Engineer: What surface does the binder cover on this target, a cytochrome P460 domain-containing protein from Bacteroidota?

The target sequence: MQTADHDAQITASLNGVAYSSDYKNWKIISITDKYDGGSMRVVYANDIMVKAIKSGTIPFPDGAKIVKAVWGKQKPDAEGIVRPGNFQNVQFMVKDGKKYQQTEGWGFAKFDGFGLKAYGKTSLFDRTCINCHRLLVPENDFVFNIPTKNK

The starting minibinder, 65 residues long: GSYEFDVLADNPDEAIKVALIQMLYFFDPDKFKTMDDATDYVEGLSDEEAKELAEKYDVTVTVIR

Structure prediction before any mutation:
């Protein structure tokens, strides 16, 4: 079964952001162990997003995409190493300034569990996402996890 | 004490719900451990129930757009 055919069977988020497994081929820009949240997170960025990060381009251009994959954490092993636990969700940010004017040009989506069920019963989800992001990271075009630059 | 929020929303009813989600997540973290926990709770409220809760806790909302 082709991955693209499987992706097409997954119901898109209410705002039209579709699940795509293509992010697994993208560059990883961050890996974090969120101490307080009990999760491990991998952040992927497509080529457009990576180029914009490297050039310091803000706001990010249309077509820029960021995906955060979230896993639980296993109990530390005998050597104290913590490995990813169960897959929890994958979260998309897709830049399209015309389509997502109401949310600062970003389409937000979360796909929960192995069934990749799109989260949210109403538009409240993406309004909640943008309001938290605009509060915490307005200087980075509302994007967390941008790698630190030293020149 | 009161809670004051500036929110991006399409209408006042949505703005009240966004503000409640932020209030619950930030000020009752033992019950609402993630933003989605607060979102799930508030999505379960009618617009009328949300307004009553906001009034009870003196939540002031300014819509920005």
């Amino acid at each position: 079964m082709q991955t693209a055919d499987h992706d097409a069977q997954i119901t898109a988020s209410l705002n039209g952001v579709a699940y795509s497994s293509d992010y697994k081929n993208w560059k990883i820009i961050s890996i974090t162990d969120k101490y307080d949240g009990g999760s491990m997170r991998v952040v992927y960025a497509n080529d457009i997003m990576v180029k914009a990060i490297k050039s310091g381009t803000i706001p990010f251009p249309d077509g820029a995409k960021i995906v955060k994959a979230v896993w639980g954490k296993q109990k530390p092993d005998a050597e104290g190493i913590v490995r990813p636990g169960n897959f929890q969700n994958v979260q998309f940010m897709v830049k399209d300034g015309k389509k997502y004017q109401q949310t600062e040009g970003w389409g937000f989506a979360k796909f929960d569990g192995f069934g990749l069920k799109a989260y949210g019963k109403t538009s409240l989800f993406d309004r909640t996402c943008i309001n938290c992001h605009r509060l915490l990271v307005p200087e980075n075009d509302f994007v967390f996890n941008i790698p630190t630059k030293n020149k | 004490g009161s809670y004051e929020f500036d929110v991006l929303a399409d209408n006042p009813d949505e703005a009240i719900k966004v503000a409640l989600i932020q209030m619950l997540y930030f000020f009752d973290p033992d019950k609402f451990k993630t933003m989605d926990d607060a979102t799930d709770y508030v999505e379960g409220l009618s617009d009328e129930e949300a307004k009553e809760l906001a009034e009870k806790y003196d939540v002031t909302v300014t819509v920005i757009r």

Analyst: It covers a helical stretch from Ser123 to Leu135, the preceding loop around Tyr119, and nearby Glu104 and Lys110. Residues numbered above 100 are always the target's, and every swap is in the binder. The structures and their effects on binding are all computed, not measured.

Engineer: How does aspartate 10 to glutamine fare, with threonine 39 to aspartate?

Analyst: The pair is predicted to be deleterious. In the baseline, the best design so far, loop residue Asp10 forms a salt bridge with Arg127, and Thr39 in the second helix rests on Tyr119. The variant has no reliable pose. Removing a paired charge and putting another against an aromatic ring could both hurt.

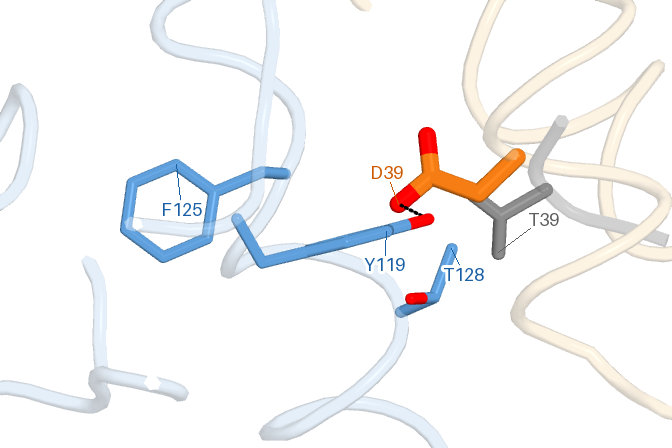
Threonine 39 to aspartate near Tyr119, Phe125 and Thr128, with the old side chain gray, the new orange and target residues blue. In every panel, a dashed line is a polar contact in that particular model; some don't hold up in repeat predictions, and the text doesn't count them.

Engineer: What about leucine 8 to tyrosine and isoleucine 64 to tyrosine, one on each strand?

Analyst: That design underperforms in silico. Leu8 lies against Glu104 and Ile130, its backbone hydrogen-bonded to Asn131, while Ile64 leans on Arg134. The rings may be too bulky, but no convincing placement emerges to show it.

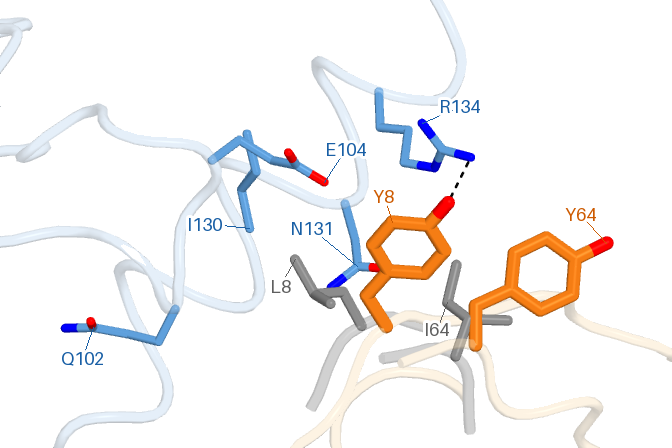
Leucine 8 and isoleucine 64 to tyrosine, near Glu104, Ile130 and Arg134.

Engineer: And valine 18 to tyrosine with isoleucine 21 to leucine, in the first helix?

Analyst: It is inferior by the score. Val18 sits against Asn131 and Ile21 against Leu124, and after the swaps the docking is uncertain. Crowding by tyrosine is plausible, though leucine's different branching could matter too.

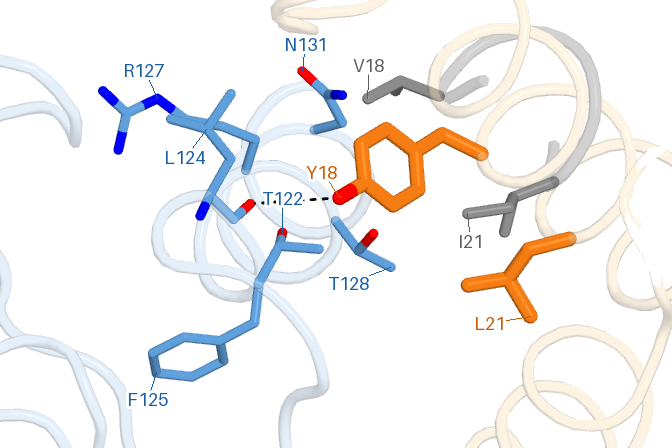
Valine 18 to tyrosine and isoleucine 21 to leucine, near Leu124 and Asn131.

Engineer: Suppose we change aspartate 10 to tryptophan and methionine 35 to asparagine?

Analyst: The result is computed to be unfavorable, with no dependable complex. Tryptophan cannot keep the salt bridge to Arg127. Asparagine, short and polar, probably cannot replace the packing of Met35, in the second helix, against Thr128 and Cys132.

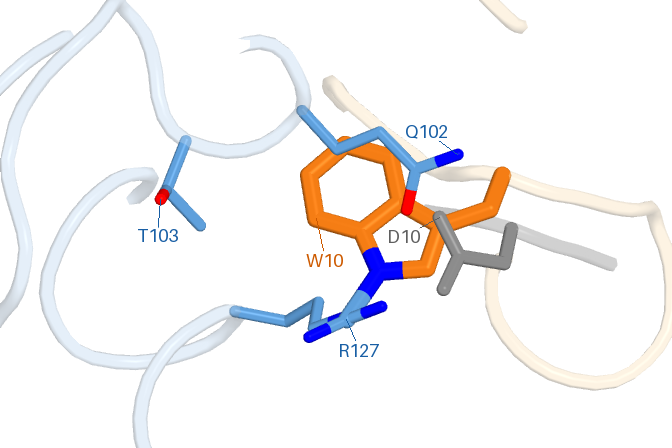
Aspartate 10 to tryptophan, beside Gln102 and Arg127.

Engineer: What comes of glutamine 22 to alanine plus aspartate 40 to serine?

Analyst: This design underperforms in silico. Gln22, in the first helix, only grazes Asn131 and Cys132, while Asp40, in the second, hydrogen-bonds to Tyr119 and rests against it. The shorter replacements may fall out of reach, although the pose is too uncertain to tell.

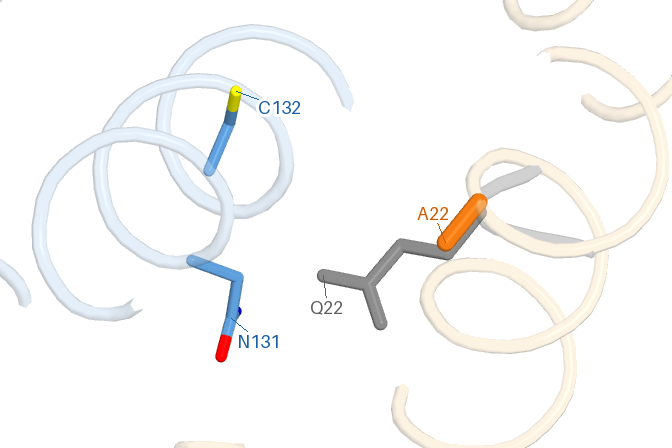
Glutamine 22 to alanine, overlaid on the baseline pose near Asn131 and Cys132.

Engineer: How about aspartate 6 to glutamate with phenylalanine 26 to tyrosine?

Analyst: These are predicted to be neutral, so the baseline stays. On the first strand, Asp6 skims Asn131 and Arg134, whereas Glu6 makes a backbone hydrogen bond to Arg134. In the first helix, Phe26 presses on Leu135, but Tyr26 only brushes it, Cys132 and Leu136. Gain and loss may cancel.

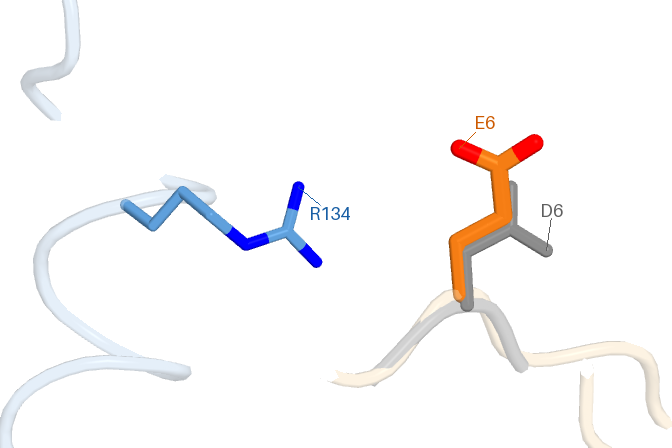
Aspartate 6 to glutamate, beside Arg134.

Engineer: What happens with threonine 39 to isoleucine and glycine 44 to glutamate?

Analyst: The design outperforms the baseline in silico, and both swaps carry forward. Ile39 keeps the Tyr119 contact and adds Phe125 and Thr128, suggesting that this aromatic patch suits a larger nonpolar group. Farther along the helix, Glu44 forms a salt bridge with Lys121, where glycine had no steady partner. Val18 also gains Arg127, while Met35 loses Cys132. Either swap could be responsible.

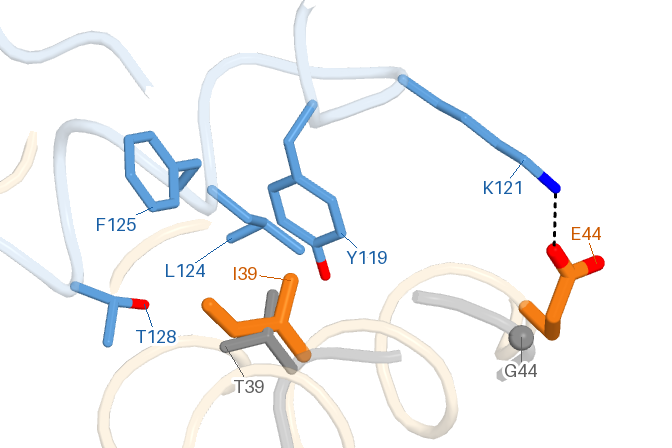
Threonine 39 to isoleucine and glycine 44 to glutamate, with Tyr119, Lys121, Phe125 and Thr128.

Engineer: From there, aspartate 10 to asparagine and glutamate 44 to tryptophan?

Analyst: That is computed to be unfavorable. Asn10 trades the salt bridge for hydrogen bonds to Gln102 and Arg127, and Trp44 gives up Lys121 without finding another partner. Met35 regains Cys132, but that apparently cannot offset two lost charge pairs.

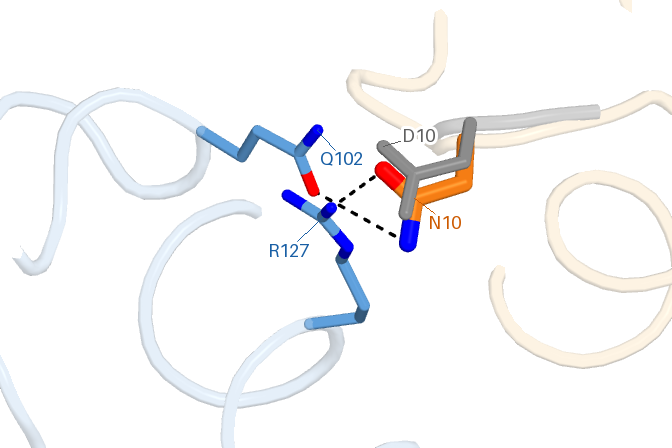
Aspartate 10 to asparagine, beside Gln102 and Arg127.

Engineer: How do glutamate 14 to tyrosine and methionine 35 to alanine do?

Analyst: They are predicted to be strongly deleterious. Glu14, in the first helix, hydrogen-bonds to Ser123 and both lies along Arg127 and pairs with its charge; Met35 covers Thr128. The variant cannot be placed reliably, perhaps because tyrosine lacks the charge and alanine the reach.

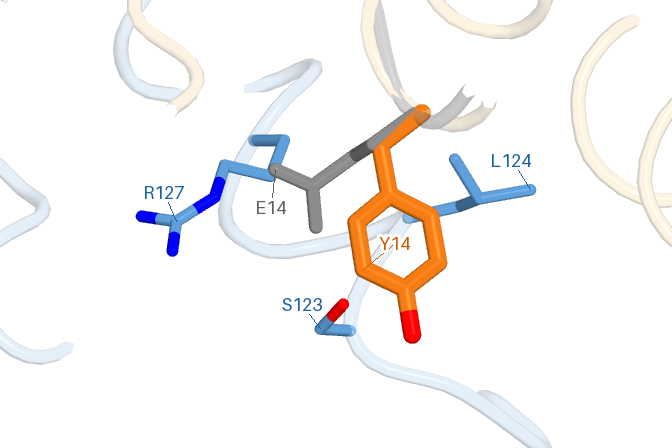
Glutamate 14 to tyrosine, overlaid on the baseline pose near Ser123 and Arg127.

Engineer: And leucine 8 to isoleucine, together with valine 42 to glutamine?

Analyst: Far inferior by the score, with no trustworthy pose. Isoleucine branches closer to the backbone, which might spoil Leu8's fit against Glu104 and Ile130. Val42 has only slight contact with Leu124, but a polar replacement could disturb the binder's second helix.

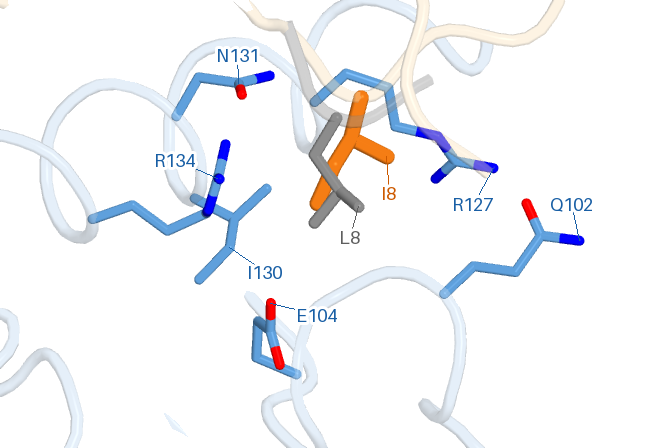
Leucine 8 to isoleucine, among Glu104, Ile130 and Asn131.

Engineer: What of alanine 9 to tyrosine with aspartate 10 to threonine?

Analyst: The design underperforms badly in silico. Ala9, on the first strand, just reaches Arg127, Asp10's salt-bridge partner. The new arrangement is unresolved, but threonine removes the charge and tyrosine may crowd the arginine.

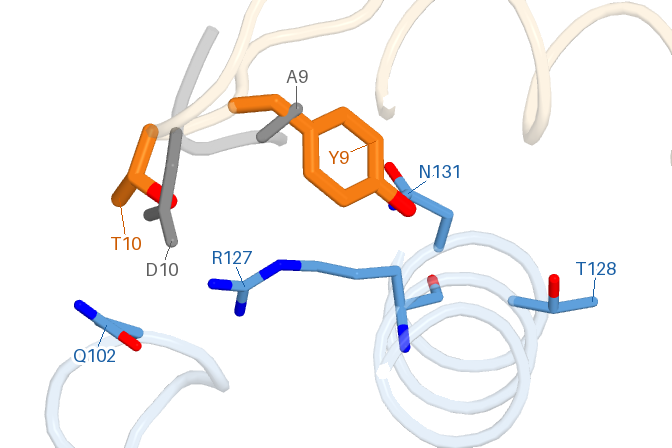
Alanine 9 to tyrosine and aspartate 10 to threonine, overlaid on the baseline pose near Gln102 and Arg127.

Engineer: Take proline 12 to arginine and isoleucine 64 to arginine. What follows?

Analyst: The pair is predicted to be beneficial and joins the baseline. Position 12, in the first helix, has no steady target contact before or after, and both Ile64 and Arg64 merely graze Arg134. The contacts do not explain this gain.

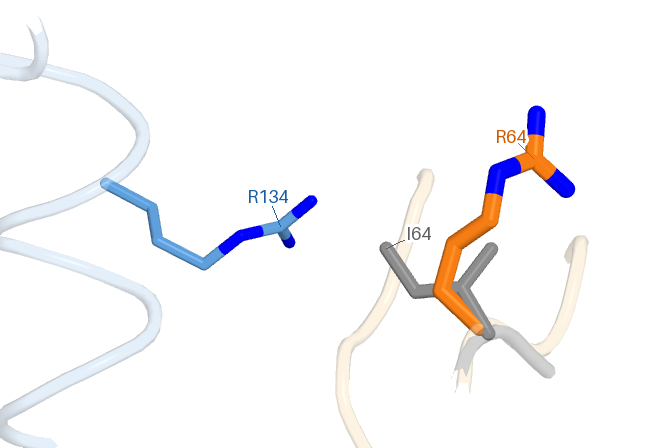
Isoleucine 64 to arginine, beside Arg134.

Engineer: How does alanine 9 to asparagine fare alongside glutamate 43 to leucine?

Analyst: It is computed to be highly unfavorable, and no credible pose remains. Ala9 only skims Arg127, but Glu43, in the second helix, hydrogen-bonds to Thr122 and to the backbone of Lys121 and Thr122, while resting on Leu124. Leucine's side chain cannot make those bonds, a likely cost.

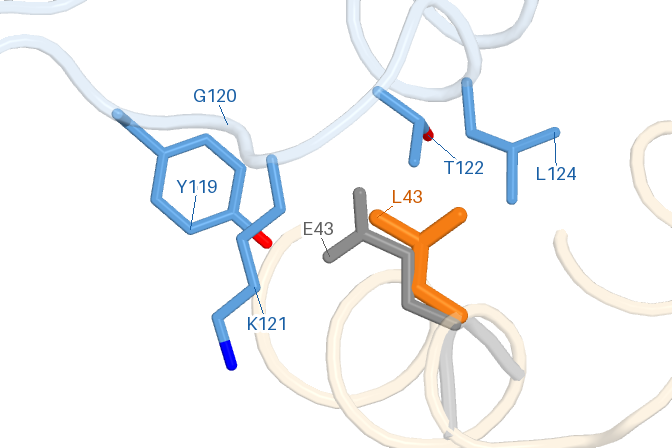
Glutamate 43 to leucine, overlaid on the baseline pose near Lys121, Thr122 and Leu124.

Engineer: And glutamate 43 to glutamine, with arginine 64 to methionine?

Analyst: By the score, that is far inferior. Gln43 loses the hydrogen bonds and only brushes Tyr119, Lys121 and Leu124, while Met64 grazes Arg134 as arginine did. Since glutamine is about glutamate's size, I infer that this target loop prefers a carboxylate, though the other swap may contribute.

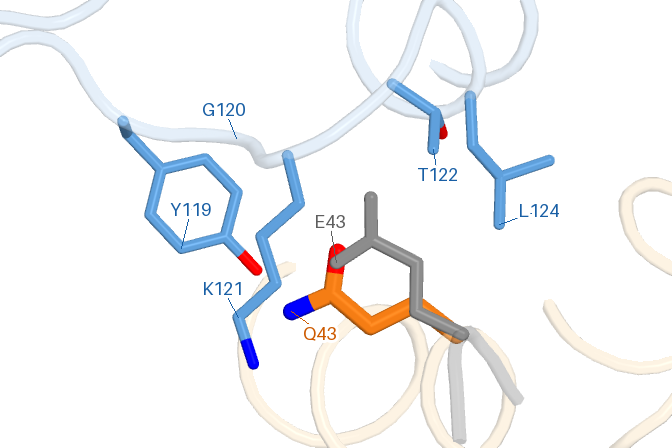
Glutamate 43 to glutamine, near Tyr119, Lys121, Thr122 and Leu124.

Engineer: What about aspartate 6 to proline and leucine 8 to threonine?

Analyst: They are predicted to be severely deleterious, leaving the binder's position in doubt. In this baseline, Asp6 has a backbone hydrogen bond to Arg134, and Leu8 has one to Asn131 while nestling against Glu104, Ile130 and Arg134. Proline lacks a backbone NH and may distort the strand; threonine offers less nonpolar surface.

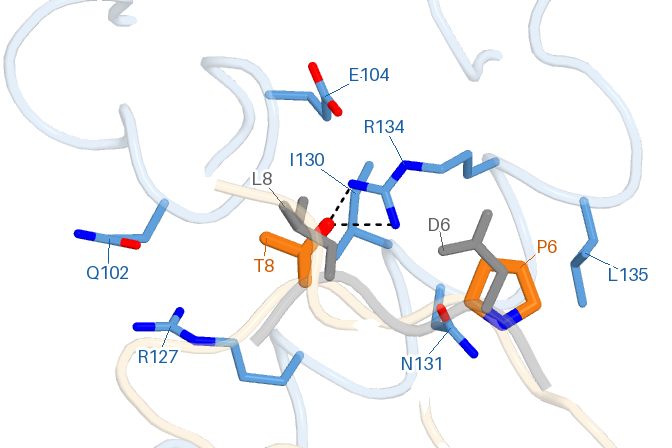
Aspartate 6 to proline and leucine 8 to threonine, near Ile130, Asn131 and Arg134.

Engineer: What comes of valine 7 to isoleucine plus glutamine 22 to leucine?

Analyst: This design outperforms by a wide margin in silico and becomes the baseline. Val7, on the first strand, only skims Asn131 and Arg134, whereas Ile7 sits firmly against Asn131. Leu22 turns glutamine's faint contact with Asn131 and Cys132 into real packing. Both seem to fill loose space along the target helix, and their shares cannot be separated.

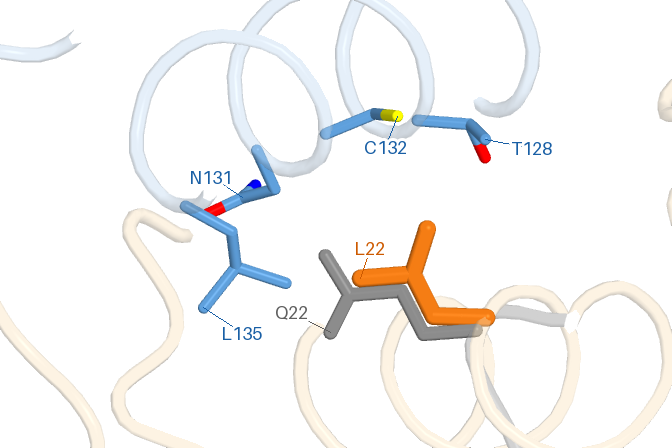
Glutamine 22 to leucine, near Asn131 and Cys132.

Engineer: How do aspartate 10 to leucine and valine 18 to tyrosine compare?

Analyst: They are computed to be very unfavorable. Leu10 abandons the Arg127 salt bridge to lean on Leu124, and Tyr18 keeps Arg127 but loses Asn131. Glu14 and the Leu8 backbone also let go of Arg127. Asp6 gains a salt bridge to Arg134, and Phe26 gains Leu135 and Leu136, but these apparently cannot replace the network around Arg127.

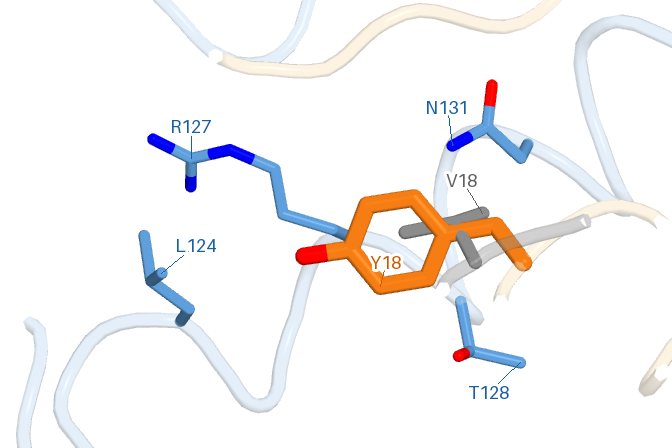
Valine 18 to tyrosine, near Arg127 and Asn131.

Engineer: Suppose we change leucine 22 to phenylalanine and tyrosine 25 to alanine?

Analyst: That design is inferior by the score. Phe22 adds Thr128 to leucine's contacts with Asn131 and Cys132, yet Ile21 loses Thr128, and Phe26 and Met35 lose Cys132. The ring may displace its neighbors. Position 25 has no steady target contact either way, though alanine could weaken the binder's own packing.

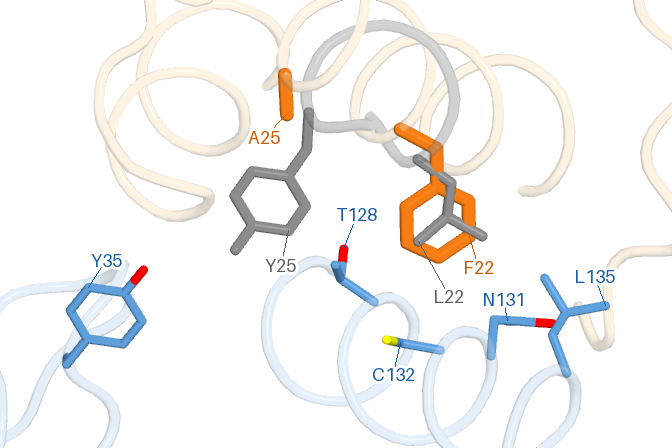
Leucine 22 to phenylalanine and tyrosine 25 to alanine, near the target's Tyr35, Thr128, Asn131 and Cys132.

Engineer: And aspartate 6 to methionine with glutamate 44 to glutamine?

Analyst: It underperforms in silico. Met6 loses the backbone hydrogen bond to Arg134 and just grazes Asn131, Gln44 loses the Lys121 salt bridge, and Leu8 loses its backbone bond to Arg127. Both acids may help hold the binder against these basic residues.

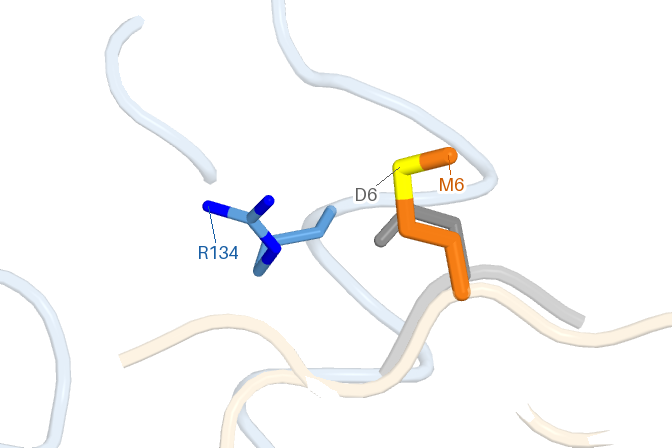
Aspartate 6 to methionine, beside Arg134.

Engineer: Which design comes out best overall?

Analyst: The one that adds Ile7 and Leu22 to Ile39, Glu44, Arg12 and Arg64. It is far superior to the start by the score, with a confidently predicted interface.

Its sequence: GSYEFDILADNRDEAIKVALILMLYFFDPDKFKTMDDAIDYVEELSDEEAKELAEKYDVTVTVRR

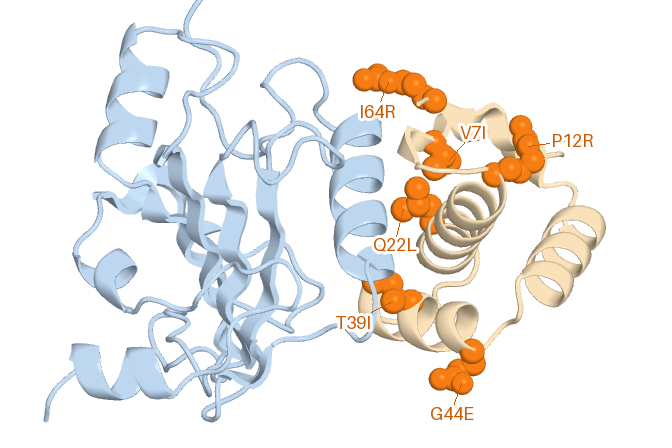
The whole final complex, target pale blue and binder pale orange, with side chains that differ from the start as orange spheres.

Engineer: So what does this target want from a binder?

Analyst: The predictions favor aliphatic packing flanked by acids, although paired swaps make each position's role an inference. The packing comes from Ile7, Val18 and Leu22 around Asn131, Leu8 against Ile130, Ile21 on Leu124, Met35 on Thr128 and Cys132, and Ile39 against Tyr119 and Phe125. Among the acids, Asp10 and Glu14 pair with Arg127, Asp36 with Lys110, and Glu44 with Lys121, while Asp40 hydrogen-bonds to Tyr119 and Glu43 to Thr122. The first strand adds backbone bonds to Arg127, Asn131 and Arg134.

The predictions disfavor neutralizing positions 10, 14, 43 or 44, even with a similar amide at 10, 43 or 44. They also argue against replacing Leu8, shortening Met35, putting a charge at 39, or placing aromatic rings at 18 or 22.